# A nanobody against an Acinetobacter WYL domain-containing protein

Target, the WYL domain-containing protein: MNLRIGLVRKKKEIVLSVQHQAAEHFEQRQLFSEQKIMKKNDDGSLIISSRIAHQDQIKSLIRFWIPHVKVISPIELQQSVESDLKSYLEI

Starting nanobody, numbered sequentially: QVQLVESGGGLVQAGGSLRLSCAASGIIFSISQMAWYRQDPGKQRALVARIFDTGITEYDDSVKGRFTISRDNAKNTVHLQMNSLKPEDTAVYYCNADFWYEDDDYWGQGTQVTVSS

A model of the two together, with the target as the first chain:
């Protein structure tokens, strides 16, 4: 029996930077859940927000867009992504 | 133990200004996502403004250009500068702190803002 019927997962908001090379993809589609474009910079890059229900899955999506997407907030999420990349390079 | 203490609410005439303050203790403030919410009677709390740990801000459309959220990581405080106040801004305002590594967020007790015509 699934006991999740009374449970509501709290969504967390993150902020991402998107380099100009990938920006059009994000302008044309919602690639992250509840994606909003907060700002388009003069160089063509974007600042976007996303509300995340499944925090354990977000790093896989961020890694798909490396090096064109970085986490601006929260800093701890970006540090976690960087740590994973450093560990991978040491294989 | 986390505490968020709001101050700066009160009664003000339409067109006036108020500055809300929230003092935080018991948290690592520099990595927090801080926000102000409002609550009208019988309604759920609604986001007014958010400031991320890196200083990026987000506003509800109804307050853009009138309200400014800011943070002072040295003093563990977040502020809401409320300019050009309207009677519709009347509500209880709550300070909120949220963290990536925690499921629950934290709330202050609220401060009343009343804007008279």
């Amino acid at each position: 029996m699934n006991l999740r019927i009374g449970l509501v997962r709290k969504k967390k908001e993150i902020v991402l930077s998107v380099q100009h090379q990938a920006a059009e993809h994000f302008e044309q589609r919602q690639l992250f859940s509840e994606q909003k474009i907060m700002k388009k910079n003069d160089d063509g890059s974007l600042i976007i927000s996303s509300r995340i229900a499944h925090q354990d899955q977000i790093k896989s999506l961020i890694r798909f867009w490396i090096p064109h997407v970085k986490v601006i907030s929260p800093i701890e999420l970006q540090q976690s992504v960087e740590s994973d990349l450093k560990s991978y390079l040491e294989i | 133990q986390v505490q968020l203490v709001e101050s700066g609410g009160g009664l003000v005439q339409a067109g006036g200004s108020l500055r809300l303050s929230c003092a935080a203790s018991g948290i690592i403030f520099s990595i927090s996502q801080m926000a102000w919410y409002r609550q009208d009677p019988g309604k759920q709390r609604a986001l007014v403004a958010r400031i991320f740990d890196t200083g990026i801000t987000e506003y509800d459309d109804s307050v853009k250009g009138r309200f400014t959220i800011s943070r002072d990581n040295a003093k563990n405080t977040v502020h809401l500068q409320m300019n050009s106040l309207k009677p519709e801004d009347t509500a209880v305002y709550y300070c909120n702190a949220d963290f990536w590594y925690e499921d629950d967020d934290y709330w202050g007790q609220g401060t009343q803002v009343t804007v008279s015509s």

All structures and binding effects here are computed predictions, not measurements.

## CDR1 side chains

Q: Binder Q33 hydrogen-bonds to the backbone of target E13. Does Q to N at position 33 make the association less stable?

A: Yes, it is predicted to be less stable, and no reliable pose emerges. The shorter amide may fail to reach that backbone.

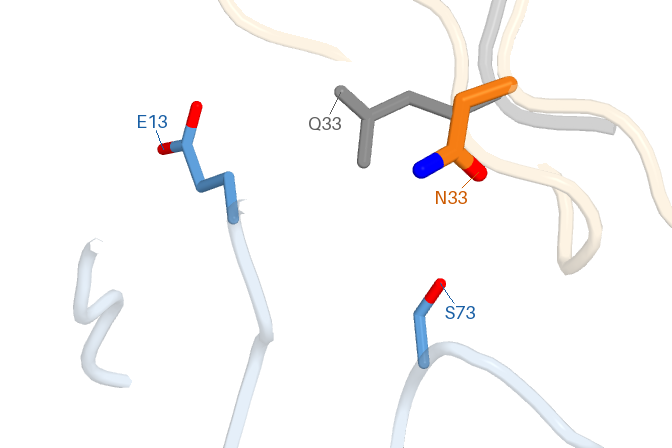
Q to N at binder position 33 near target E13 and S73, with old side chains gray, new ones orange and target residues blue. Only one of the repeated predictions is pictured each time, with dashes for its possible hydrogen bonds; the text goes by what most predictions agree on, which may be fewer bonds.

Q: Binder S30 has no lasting target contact. Could you tell me whether S to K at position 30 improves affinity?

A: No, predicted affinity is steady. The lysine finds no partner either.

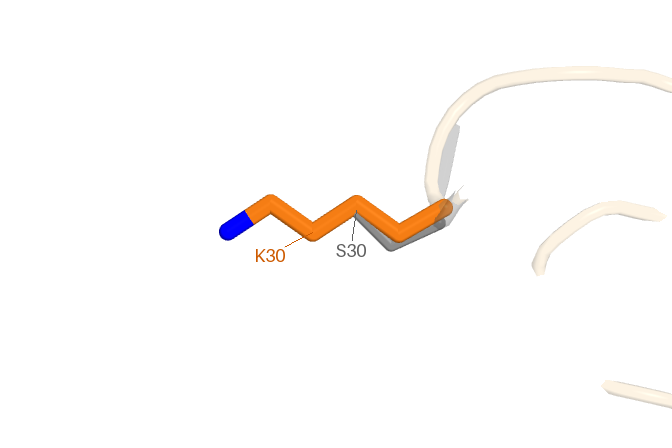
S to K at binder position 30, with no target residue close enough to draw.

## CDR3 acids and nearby loops

Q: Binder T57 grazes target M38, while D105 forms a salt bridge with target K10. What happens to binding with T to S at position 57 and D to Y at position 105?

A: It likely goes down, and the pose becomes uncertain. Losing the salt bridge is a plausible cause, though neither substitution is tried alone.

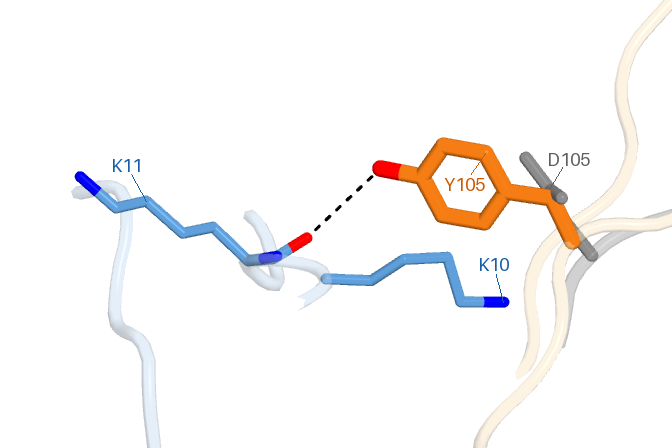
D to Y at binder position 105, beside target K10 and K11.

Q: Binder D98 pairs with target K10 and K12, and D105 with K10. Do D to Q at position 98 and D to N at position 105 destabilize the association?

A: Yes, predicted stability falls sharply, leaving no dependable pose. Amides can hydrogen-bond but lack the negative charge these lysines probably favor.

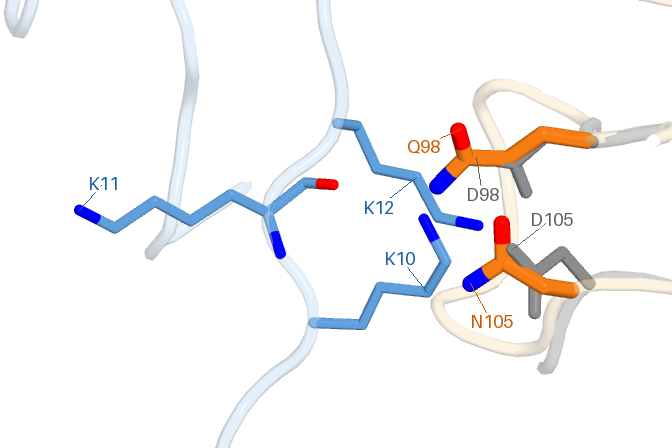
D to Q at binder position 98 and D to N at 105, overlaid on the earlier pose near target K10, K11 and K12.

Q: Binder I31 rests against target E76, and D103 brushes target K10 and K12. Would I to V at position 31 with D to W at position 103 improve affinity?

A: No, modelled affinity holds steady. V31 keeps the E76 contact and W103 lies against target R9. The acid at 103 seems dispensable.

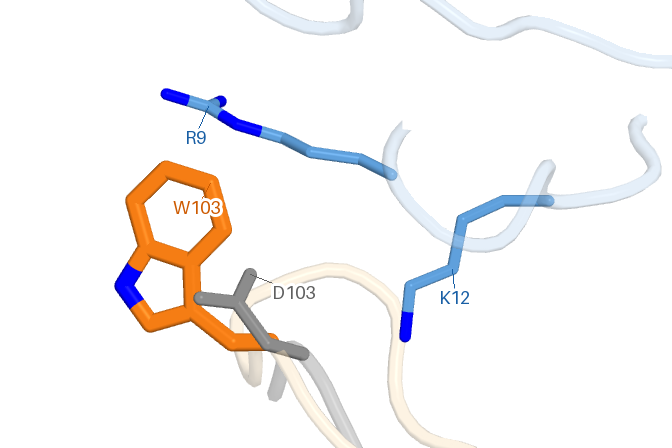
D to W at binder position 103, near target R9 and K12.

## The CDR2 face

Q: Binder R50 forms a salt bridge with target E13 but sits near the like-charged target R51. What happens to binding with R to L at position 50?

A: It likely stays put. Leucine hardly reaches E13, while binder T54 and Y101 gain hydrogen bonds to target S73 and the E76 backbone, respectively. These and the relieved repulsion may offset the lost bridge.

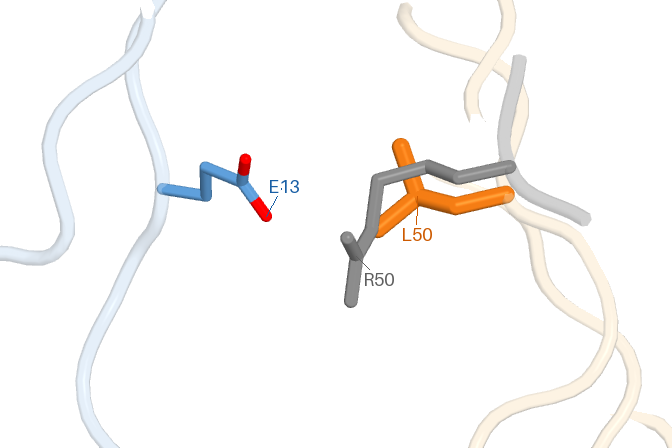
R to L at binder position 50, beside target E13.

Q: Binder I56 lies against target V15 and I72. Does I to V at position 56 make the association less stable?

A: No, computed stability is about the same. Valine retains only the V15 contact, suggesting that touching I72 from here is optional.

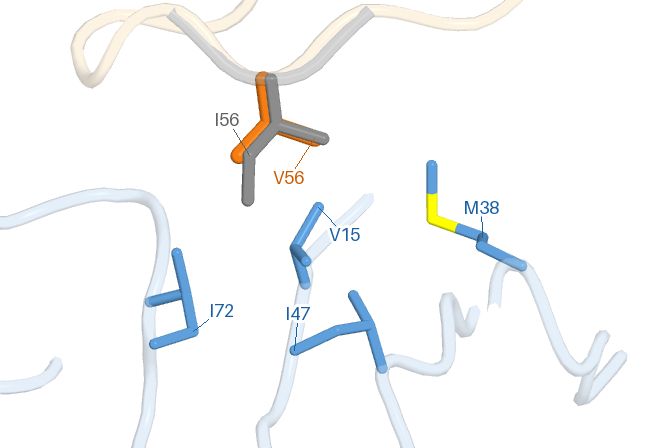
I to V at binder position 56, among target V15, M38, I47 and I72.

Q: Binder F52 nestles against target E13, V15 and S73. Can you say whether F to L at position 52 improves affinity?

A: No, predicted affinity drops steeply, and the mutant cannot be placed with confidence. Leucine probably cannot cover this patch as the broad, flat ring does.

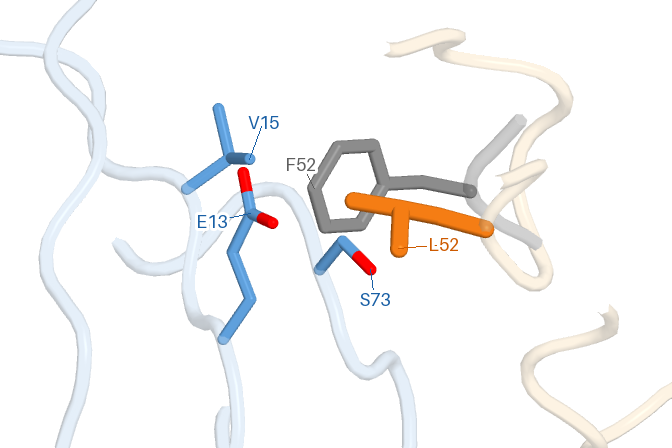
F to L at binder position 52, facing target E13, V15 and S73.

## Around target E76 and the K12 strand

Q: Binder I31 touches target E76, and E102 makes a backbone hydrogen bond with target K12. What happens to binding with I to K at position 31 and E to S at position 102?

A: It likely goes up a great deal, and this mutant becomes the working design. K31 keeps the packing and adds a salt bridge to E76, while S102 preserves the backbone bond. The new charge pair is an appealing explanation, but the two effects are not separated.

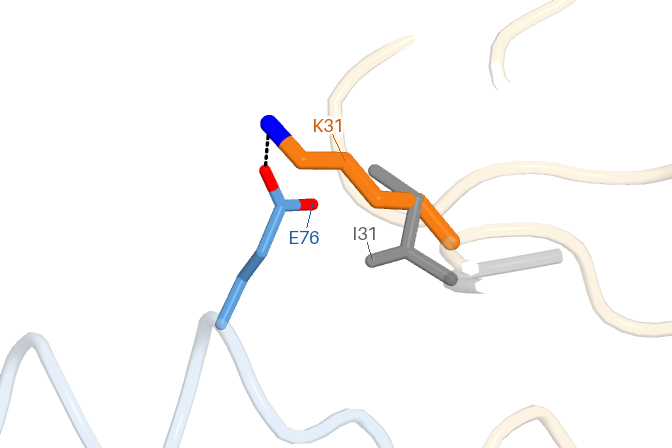
I to K at binder position 31, beside target E76.

Q: Binder W100 contacts target K12, I14, I52, Q55, I58, P74 and L77. Does W to L at position 100 destabilize the association?

A: Yes, predicted stability is far lower. Leucine makes a backbone hydrogen bond with Q55 but loses all three isoleucines, probably underfilling a hydrophobic pocket.

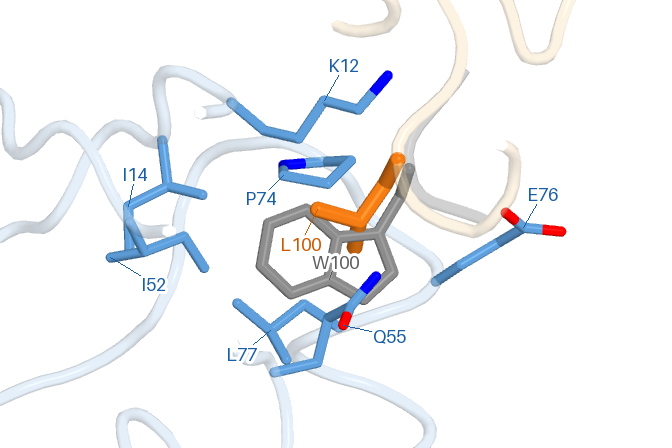
W to L at binder position 100, among target K12, I14, I52, Q55, P74, E76 and L77.

Q: Binder S32 makes no consistent target contact. Would S to Y at position 32 improve affinity?

A: No, predicted affinity drops. Tyrosine also stays off the target, but binder F99 now touches target E76, and binder D53 loses its packing against target I75 and nears the like-charged E76. The bulky ring may disturb neighboring loops.

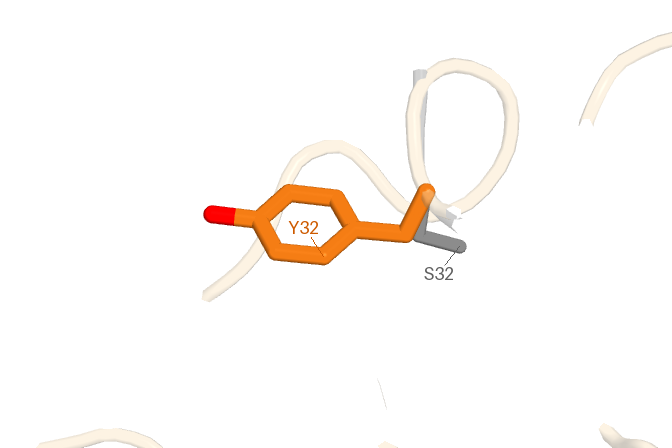
S to Y at binder position 32, with no target residue within drawing range.

Q: Binder Q33 bonds to the target E13 backbone, and F52 covers target E13, V15 and S73. What happens to binding with Q to R at position 33 and F to Y at position 52?

A: It likely goes down sharply. R33 forms a salt bridge and Y52 a hydrogen bond with E13, and further contacts appear elsewhere. However, binder D98 loses its bridge to target K12, and binder D53 its packing against target I75. Crowding around E13 may shift the interface, though neither substitution can be singled out.

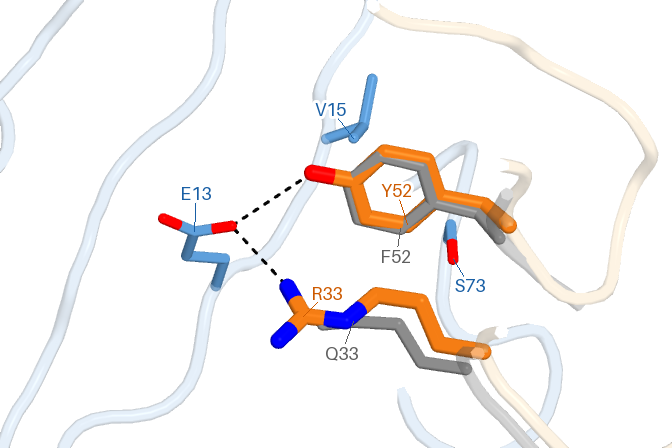
Q to R at binder position 33 and F to Y at 52, near target E13, V15 and S73.

## CDR2 and the other loops

Q: In the working design, binder I56 touches target I72. Does I to L at position 56 make the association less stable?

A: No, modelled stability is about the same. Leucine meets target V15 and M38 instead, while binder T54 picks up I72. As with valine, the exact aliphatic shape seems unimportant.

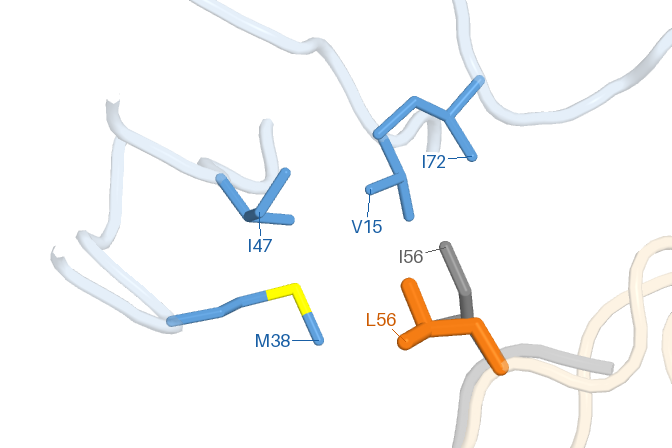
I to L at binder position 56, among target V15, M38, I47 and I72.

Q: Binder I28 has no persistent target contact. Could you tell me whether I to T at position 28 improves affinity?

A: Yes, predicted affinity improves, and the substitution joins the working design. Threonine also stays clear of the target, so contacts do not explain the gain.

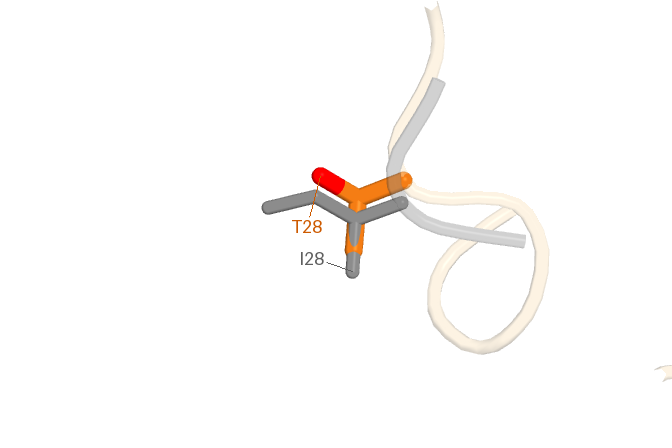
I to T at binder position 28, with no target residue near enough to show.

Q: Binder E58 sits near the like-charged target E13. What happens to binding with E to K at position 58?

A: It likely goes up, and the working design keeps this substitution. K58 forms a salt bridge with E13, rests against target M38 and hydrogen-bonds to target S49. Binder T54 gains contacts with target I72 and S73, although binder Q33 loses its bond to E13. Turning repulsion into attraction probably drives the gain.

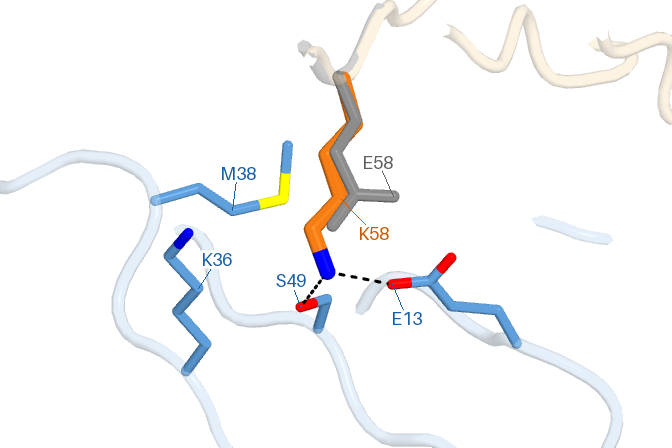
E to K at binder position 58, among target E13, K36, M38 and S49.

Q: Binder Y101 leans on target E76. Does Y to F at position 101 destabilize the association?

A: No, predicted stability is about the same, so tyrosine stays. Phenylalanine keeps the E76 contact, suggesting that the hydroxyl adds little.

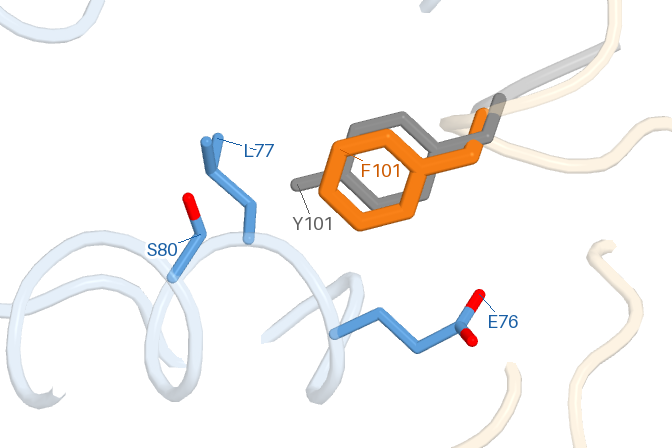
Y to F at binder position 101, near target E76, L77 and S80.

## The whole interface

The best design carries T28, K31, K58 and S102, and is predicted to bind far better than the start, with a confidently modelled interface.

Final sequence: QVQLVESGGGLVQAGGSLRLSCAASGITFSKSQMAWYRQDPGKQRALVARIFDTGITKYDDSVKGRFTISRDNAKNTVHLQMNSLKPEDTAVYYCNADFWYSDDDYWGQGTQVTVSS

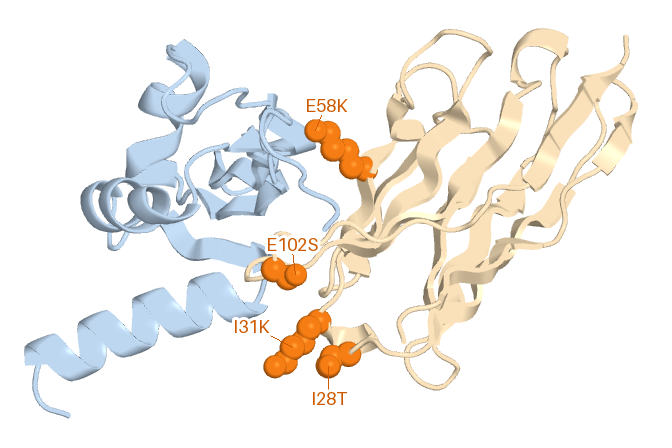
The final complex, with target pale blue, binder pale orange and side chains that differ from the start as orange spheres.

The predictions favor two aromatic anchors on the binder: W100 in the pocket lined by target I14, I58, P74 and L77, and F52 over target V15 and S73. They also favor matched charges, with binder K58 facing target E13, K31 facing target E76 (tried only alongside S102), and aspartates at 98 and 105 facing target K12 and K10.

Binder D53 and T54 hydrogen-bond to target S73, and the backbones of binder residues 99, 100 and 102 engage target K12. Position 56 accepts I, V or L, position 101 accepts either Y or F, and position 28 does better with T than I.

The predictions argue against leucine at either anchor, neutralizing both CDR3 aspartates at 98 and 105, an acid at 58, tyrosine at 32, asparagine at 33, and combining R33 with Y52.